Q: What surface of the target does this binder cover?

A: The target is a bacterial Regulator of ribonuclease activity B domain-containing protein. The 77-residue minibinder covers a nonpolar patch where a helix meets a strand, and a neighbouring sheet face rimmed with acidic residues.

Q: Here is the target: MMNLRFFNKFLIIFTLLFSTISTAQEYPITKKSLIVMFNNIKKNTDWDMSKPMLWGYFFTDNHKEKLEDLAQILKKNGYDIVDIYLSDKDTPNEPDLWWLHVEKVEIHTPKSLYNRNIYLYQLAENNNIESYDGMDVGLVSDVQTTH

And the starting binder: MSNFEWYFFSGNEDGEEFTPPERRRFIQRLRHRLSPEDRESFLALLAQYSDEELLRTLDEIVEEFMAERKARLAAAA

Structure prediction before any mutation:
């Protein structure tokens, strides 16, 4: 009977080596993926991305209190705090996962959004937040400021 | 003026499969933006697919759902 425990250890080490290589100097959201995103918005909407849009940003952690602390930092940096919410579970035994949703009205290009994502990835890391989970974008509601 | 309210970044540009955790995270960002009625409709739509189908086709399903929603909202305007 061949050494099944030795085979499992080899597989684990191989997986760890690939993981460290893949994460060394690069975050998951790439500049190429953001260029594709902007092209898709151009194809599928009549939006003018040169004007302010409502940008949403999302973070996750197992601990709600860490996201509450991050929310205060982001609020001081001009983000609006939309919600801190518990993720739905597919099975009742899944660990809790909390979400922080913040928003900001601003203009992005693929380059400026990439730079923002680098900042948000680093902010998450520096505050021991499990993940910066990406963004969405929508139209700013018409402002009912005057008649 | 456009009735398309939100565009959700998926990150799955080349049709790569989501892992189950990636799929759940994407769904949570998307559904948080939906009205309660649209959330129920979205969840009912996803329930028609197996986990294997969702790993391969989720971004297409979302695009179709959002397009139909956009058309519905435009017709109501």
């Amino acid at each position: 009977m061949m050494n099944l425990r030795f085979f499992n250890k080899f597989l684990i080490i191989f997986t760890l080596l690939f993981s460290t290589i893949s994460t060394a100097q690069e975050y998951p959201i790439t500049k190429k993926s953001l260029i594709v995103m902007f092209n898709n918005i151009k194809k599928n909407t009549d939006w003018d991305m040169s004007k302010p849009m409502l940008w949403g940003y999302f973070f996750t952690d197992n601990h709600k209190e860490k996201l509450e602390d991050l929310a205060q930092i982001l609020k001081k940096n001009g983000y609006d705090i939309v919600d801190i919410y518990l993720s739905d579970k597919d099975t009742p035994n899944e660990p809790d996962l909390w979400w922080l949703h913040v928003e900001k009205v601003e203009i992005h290009t693929p380059k400026s959004l990439y730079n923002r994502n680098i900042y948000l990835y680093q902010l998450a890391e520096n505050n021991n937040i499990e993940s910066y989970d990406g963004m969405d974008v929508g139209l700013v509601s018409d402002v009912q400021t005057t008649h | 003026m456009s009735n398309f309210e939100w565009y959700f970044f998926s990150g799955n540009e080349d049709g790569e499969e989501f892992t189950p955790p990636e799929r759940r995270r994407f769904i949570q960002r998307l559904r948080h933006r939906l009205s309660p009625e649209d959330r129920e409709s979205f969840l009912a739509l996803l329930a028609q697919y197996s986990d294997e189908e969702l790993l391969r086709t989720l971004d297409e399903i979302v695009e179709e759902f959002m397009a139909e929603r956009k058309a519905r909202l435009a017709a109501a305007a």

Where do the answers come from?

A: All structures and binding outcomes here are computed by a prediction model, not measured.

Q: Sort the binder substitution S2→Y: stronger, weaker or no change?

A: No predicted change. Loop residue S2 has no lasting contact, and tyrosine only grazes target N44 and T45. Serine stays.

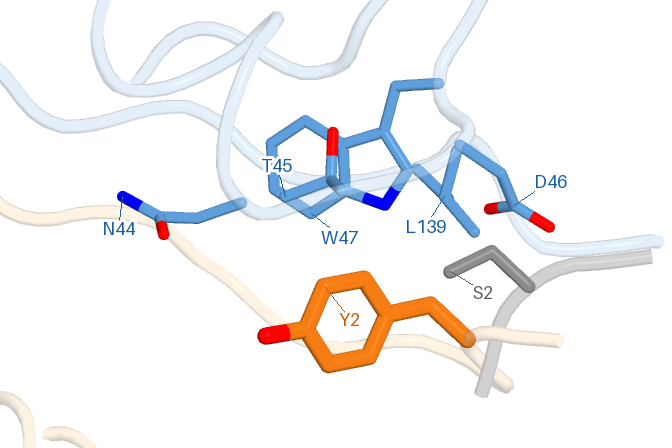
S2→Y beside target N44 and T45, with the old side chain gray, the new orange and target residues blue. Only one of the repeated predictions is pictured each time, with dashes for its possible hydrogen bonds; the text counts only contacts that most of the models share.

Q: How does W6→S fare against the running best?

A: Worse, in the prediction. On the binder's strand, W6 rests against target L54, D136, V137 and G138. The serine variant cannot be placed reliably, so lost nonpolar bulk is only a plausible explanation.

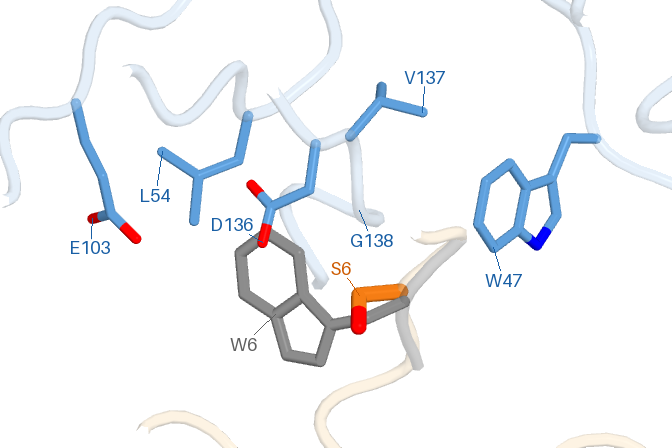
W6→S with target L54, D136, V137 and G138.

Q: What does E13→R do to affinity?

A: Nothing discernible is predicted. This loop position gives up target S33 and V36 and just brushes P28, apparently at little cost.

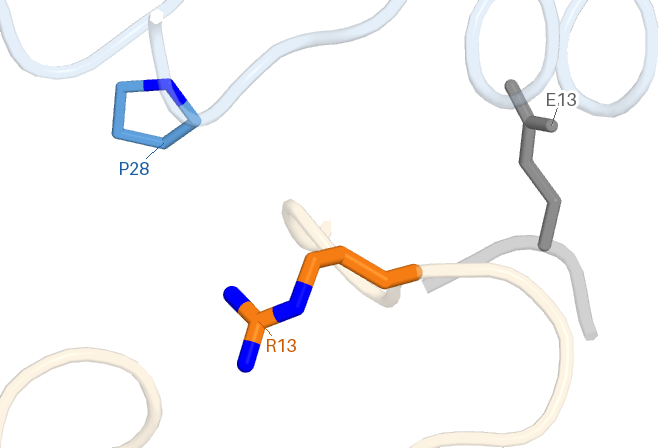
E13→R near target P28, with the old binder overlaid on the new pose.

Q: Does F4→R raise binding?

A: It is predicted to, and becomes the running best. The loop phenylalanine lies against target T45 and W47; arginine instead meets L54 and G138 and hydrogen-bonds to the L139 backbone. Binder E5 and R24 gain hydrogen bonds to target W47 and the D88 backbone respectively, so the benefit may reflect a wider resettling.

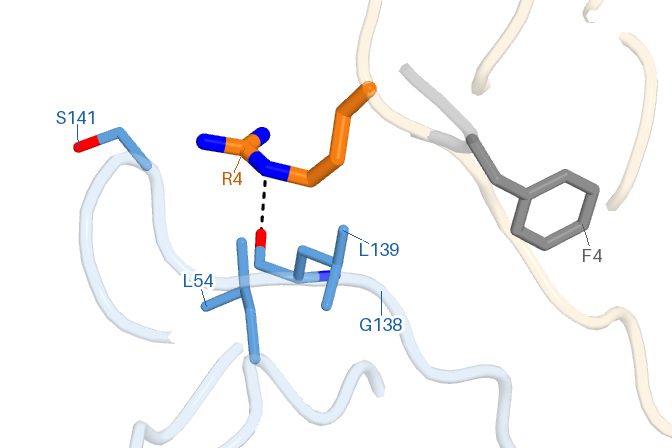
F4→R with target L54, G138 and L139, the old binder overlaid on the new pose.

Q: Would F9→K make a stronger or weaker binder?

A: Far weaker, as modelled. Loop residue F9 nestles among target I29, S33, L34, M37 and M135, and pairs with the M135 backbone. Lysine keeps only M37, and binder W6 loses much of its packing. A charged tip probably suits this greasy site poorly.

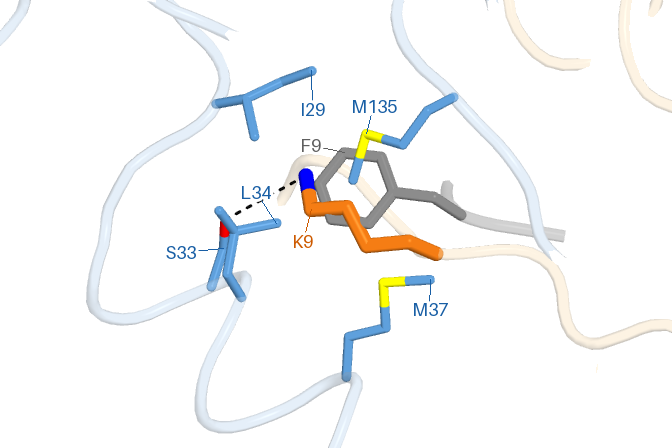
F9→K among target I29, S33, L34, M37 and M135.

Q: Should Q28→S bind worse than the running best?

A: Yes, worse is expected. From the binder's first helix, Q28 lies against target S87 and W99 and hydrogen-bonds to S87 and the D88 backbone. Serine keeps the S87 bond and W99 contact but seems too short to fill the space. Binder R24 also loses its bond to target D88.

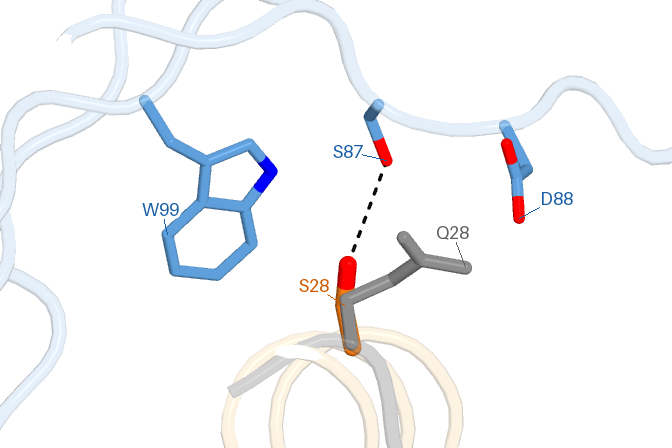
Q28→S with target S87, D88 and W99.

Q: Is H32→L stronger, weaker or unchanged?

A: Predicted weaker. On the same helix, H32 contacts target D83, Y85 and H101, hydrogen-bonding to the last. Leucine sits against F58, Y85 and H101 but cannot make that bond, which may contribute. Binder R4 also loses target L54.

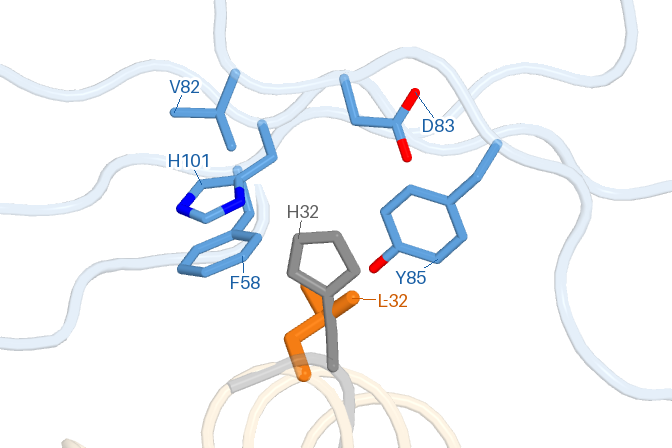
H32→L with target F58, D83, Y85 and H101.

Q: How does the R31→S variant compare?

A: About equal in the model, so it is not kept. Serine gives up this helix position's salt bridge to target D88. Binder R29 gains one to target D133, perhaps compensating.

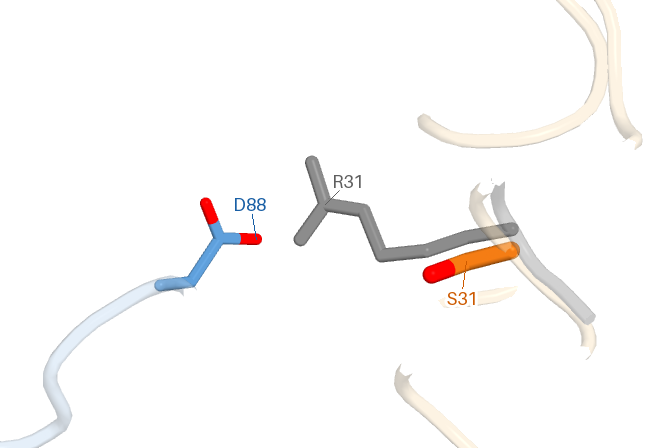
R31→S beside target D88.

Q: Evaluate the effect of E13→N on affinity.

A: Predicted affinity decreases. In the running best, E13 touches target V36 and M37; asparagine touches S33 and V36. Binder D14 gains a salt bridge to target K32, while binder R4 loses target L54. These mixed changes offer no clear cause.

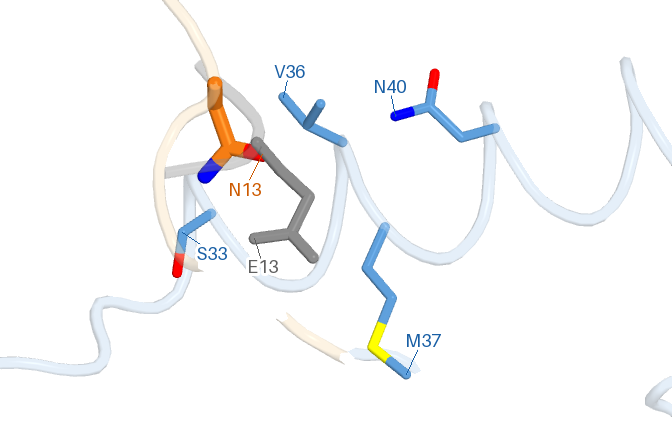
E13→N with target S33, V36 and M37.

Q: Say whether R4→H raises binding.

A: It doesn't; computed binding is flat, and arginine stays. Histidine only skims target L139, losing the backbone bond and the contacts with L54 and G138. Those interactions alone therefore seem unlikely to explain arginine's advantage over phenylalanine.

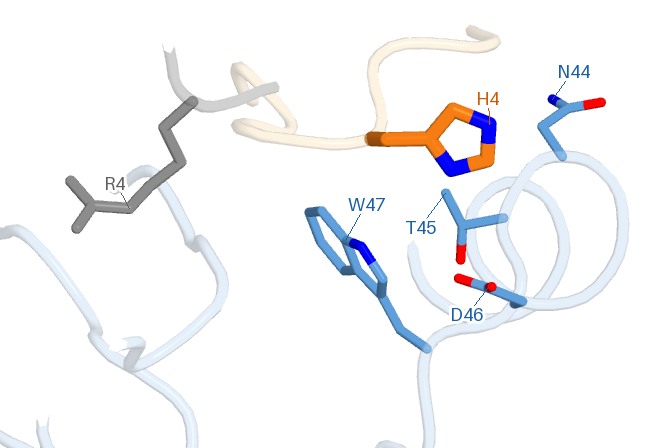
R4→H with target N44, T45, D46 and W47, the old binder overlaid on the new pose.

Q: Would you call F9→L stronger or weaker?

A: Far weaker, by prediction. Leucine retains target I29, M37 and M135 but loses S33, L34 and the backbone pairing, and binder W6 loosens. Being nonpolar seems insufficient: the site apparently prefers a broad aromatic ring.

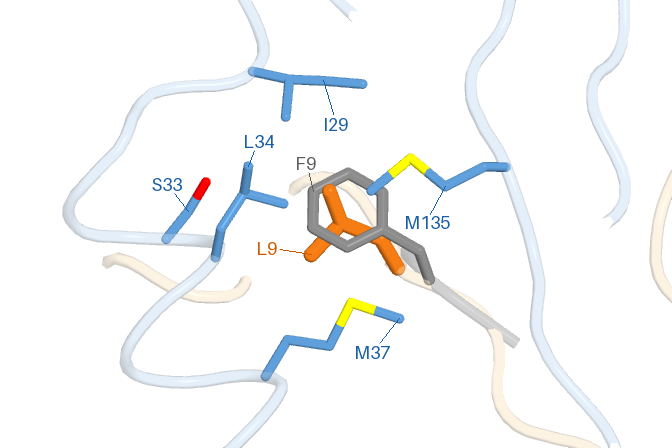
F9→L among target I29, S33, L34, M37 and M135.

Q: Should the N12→K variant bind worse?

A: No, it is predicted to bind better and is carried forward. Loop residue N12 has no stable contact, and lysine scarcely reaches target V36. The benefit may be indirect: salt bridges form from binder E13 to target K32 and from binder R29 to target D133, although some contacts with target M135 and D136 disappear.

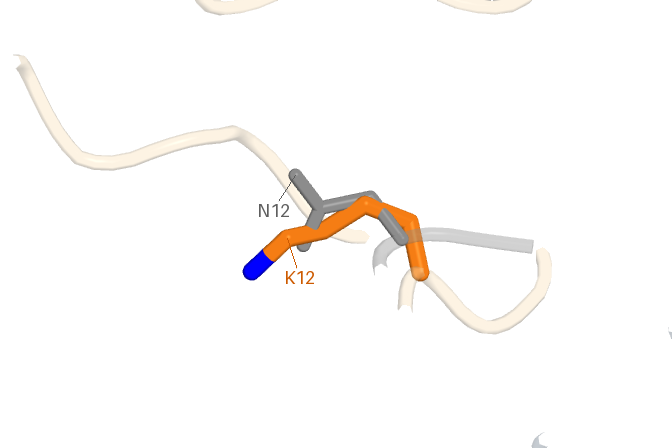
N12→K, with no target residue close enough to draw.

Q: Where does R31→K fall: stronger, weaker or no change?

A: Stronger in the model, and it joins the running best. Lysine keeps the salt bridge to target D88 without arginine's packing there. Binder Q28 now settles against target S87 and D88, and binder H32 against target F58, so the slimmer side chain may leave its neighbours room while retaining the charge.

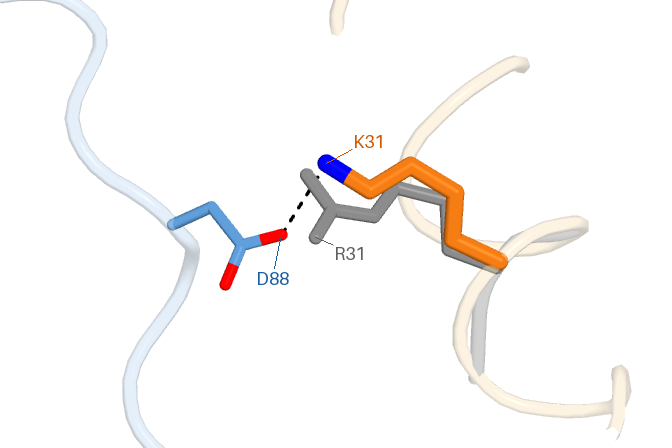
R31→K beside target D88.

Q: How does E5→I fare?

A: It is predicted to fare worse. Loop residue E5 contacts target W47 and L139 and hydrogen-bonds to W47. Isoleucine keeps only the packing against W47. Those losses seem to outweigh removing a negative charge near target D46.

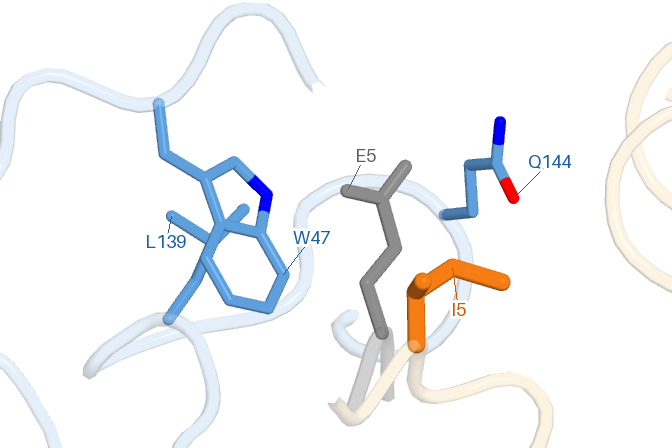
E5→I with target W47, L139 and Q144.

Q: How does W6→L affect affinity?

A: There is no discernible computed effect, and tryptophan stays. Its close fit against target L54 and D136 through G138 gives way to glancing contacts with W47, V137 and G138, while binder F9 regains backbone pairing with target M135. Given serine's result, moderate nonpolar bulk may suffice.

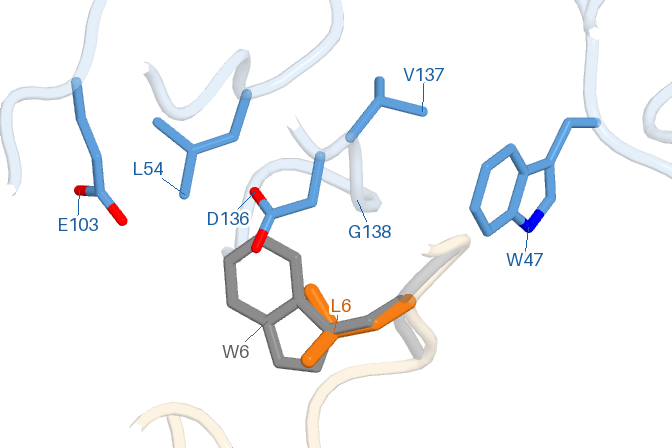
W6→L with target W47, L54, V137 and G138.

Q: Does K70→R raise binding?

A: No, predicted binding is flat, so lysine stays. From the binder's third helix, lysine grazes target T45 and D46, and arginine N44 and T45. Neither engages firmly.

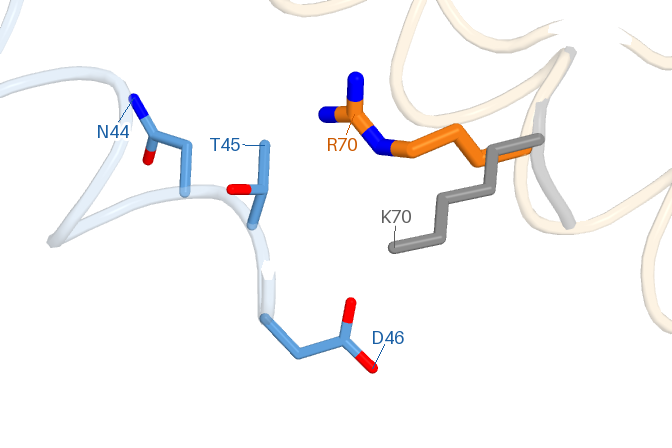
K70→R near target N44, T45 and D46.

Q: With L30→V, is the binder stronger or weaker?

A: Stronger, as computed, making this the running best. Neither side chain at this first-helix position holds a contact with the target, so the contacts leave the gain unexplained.

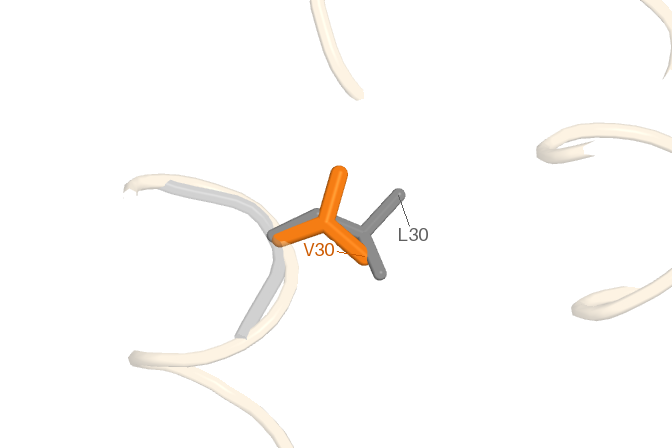
L30→V, with no target residue near enough to show.

Q: Should Q28→E bind worse than the running best?

A: No, about the same is expected, and glutamine stays. Glutamate loses the bond to target D88's backbone and brings a like charge near it, yet keeps the S87 hydrogen bond and packing against S87 and W99. Compared with serine, this suggests that reach matters more than the D88 bond.

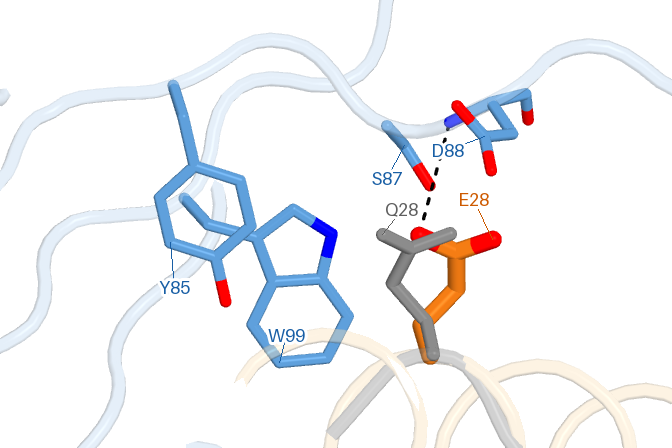
Q28→E with target S87, D88 and W99.

Q: Which variant is best overall?

A: The one combining F4→R, N12→K, L30→V and R31→K, predicted to bind far better than the start.

Its sequence is: MSNREWYFFSGKEDGEEFTPPERRRFIQRVKHRLSPEDRESFLALLAQYSDEELLRTLDEIVEEFMAERKARLAAAA

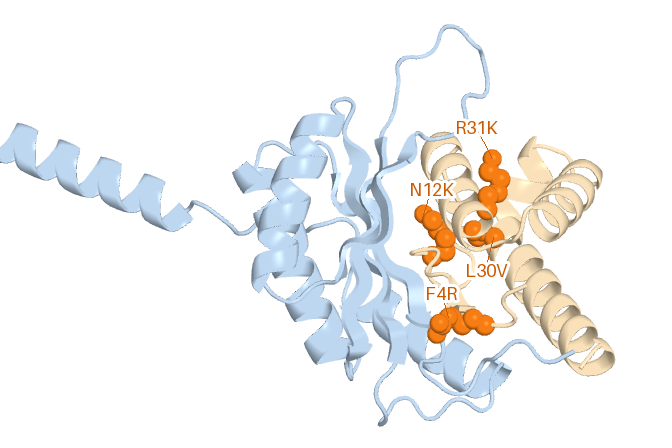
The final complex, target pale blue and binder pale orange, with side chains that differ from the start as orange spheres.

Q: What does this target want from a binder?

A: On the nonpolar patch, the predictions favor phenylalanine at binder position 9, a sizeable nonpolar residue at 6, and glutamate at 5 to hydrogen-bond with target W47. Binder Y7, never varied, pairs with the backbone of target V137.

Across the sheet, they favor a long polar side chain at binder position 28, lysine at 31 and histidine at 32. Binder R24, R25, R29 and R33 form salt bridges with the acidic rim, though no variant tests them. Arginine or histidine at 4, lysine at 12 and valine at 30 are also favored, for less certain reasons.

The predictions argue against serine at 6 or 28, isoleucine at 5, asparagine at 13, leucine at 32 and, above all, lysine or leucine in place of binder F9.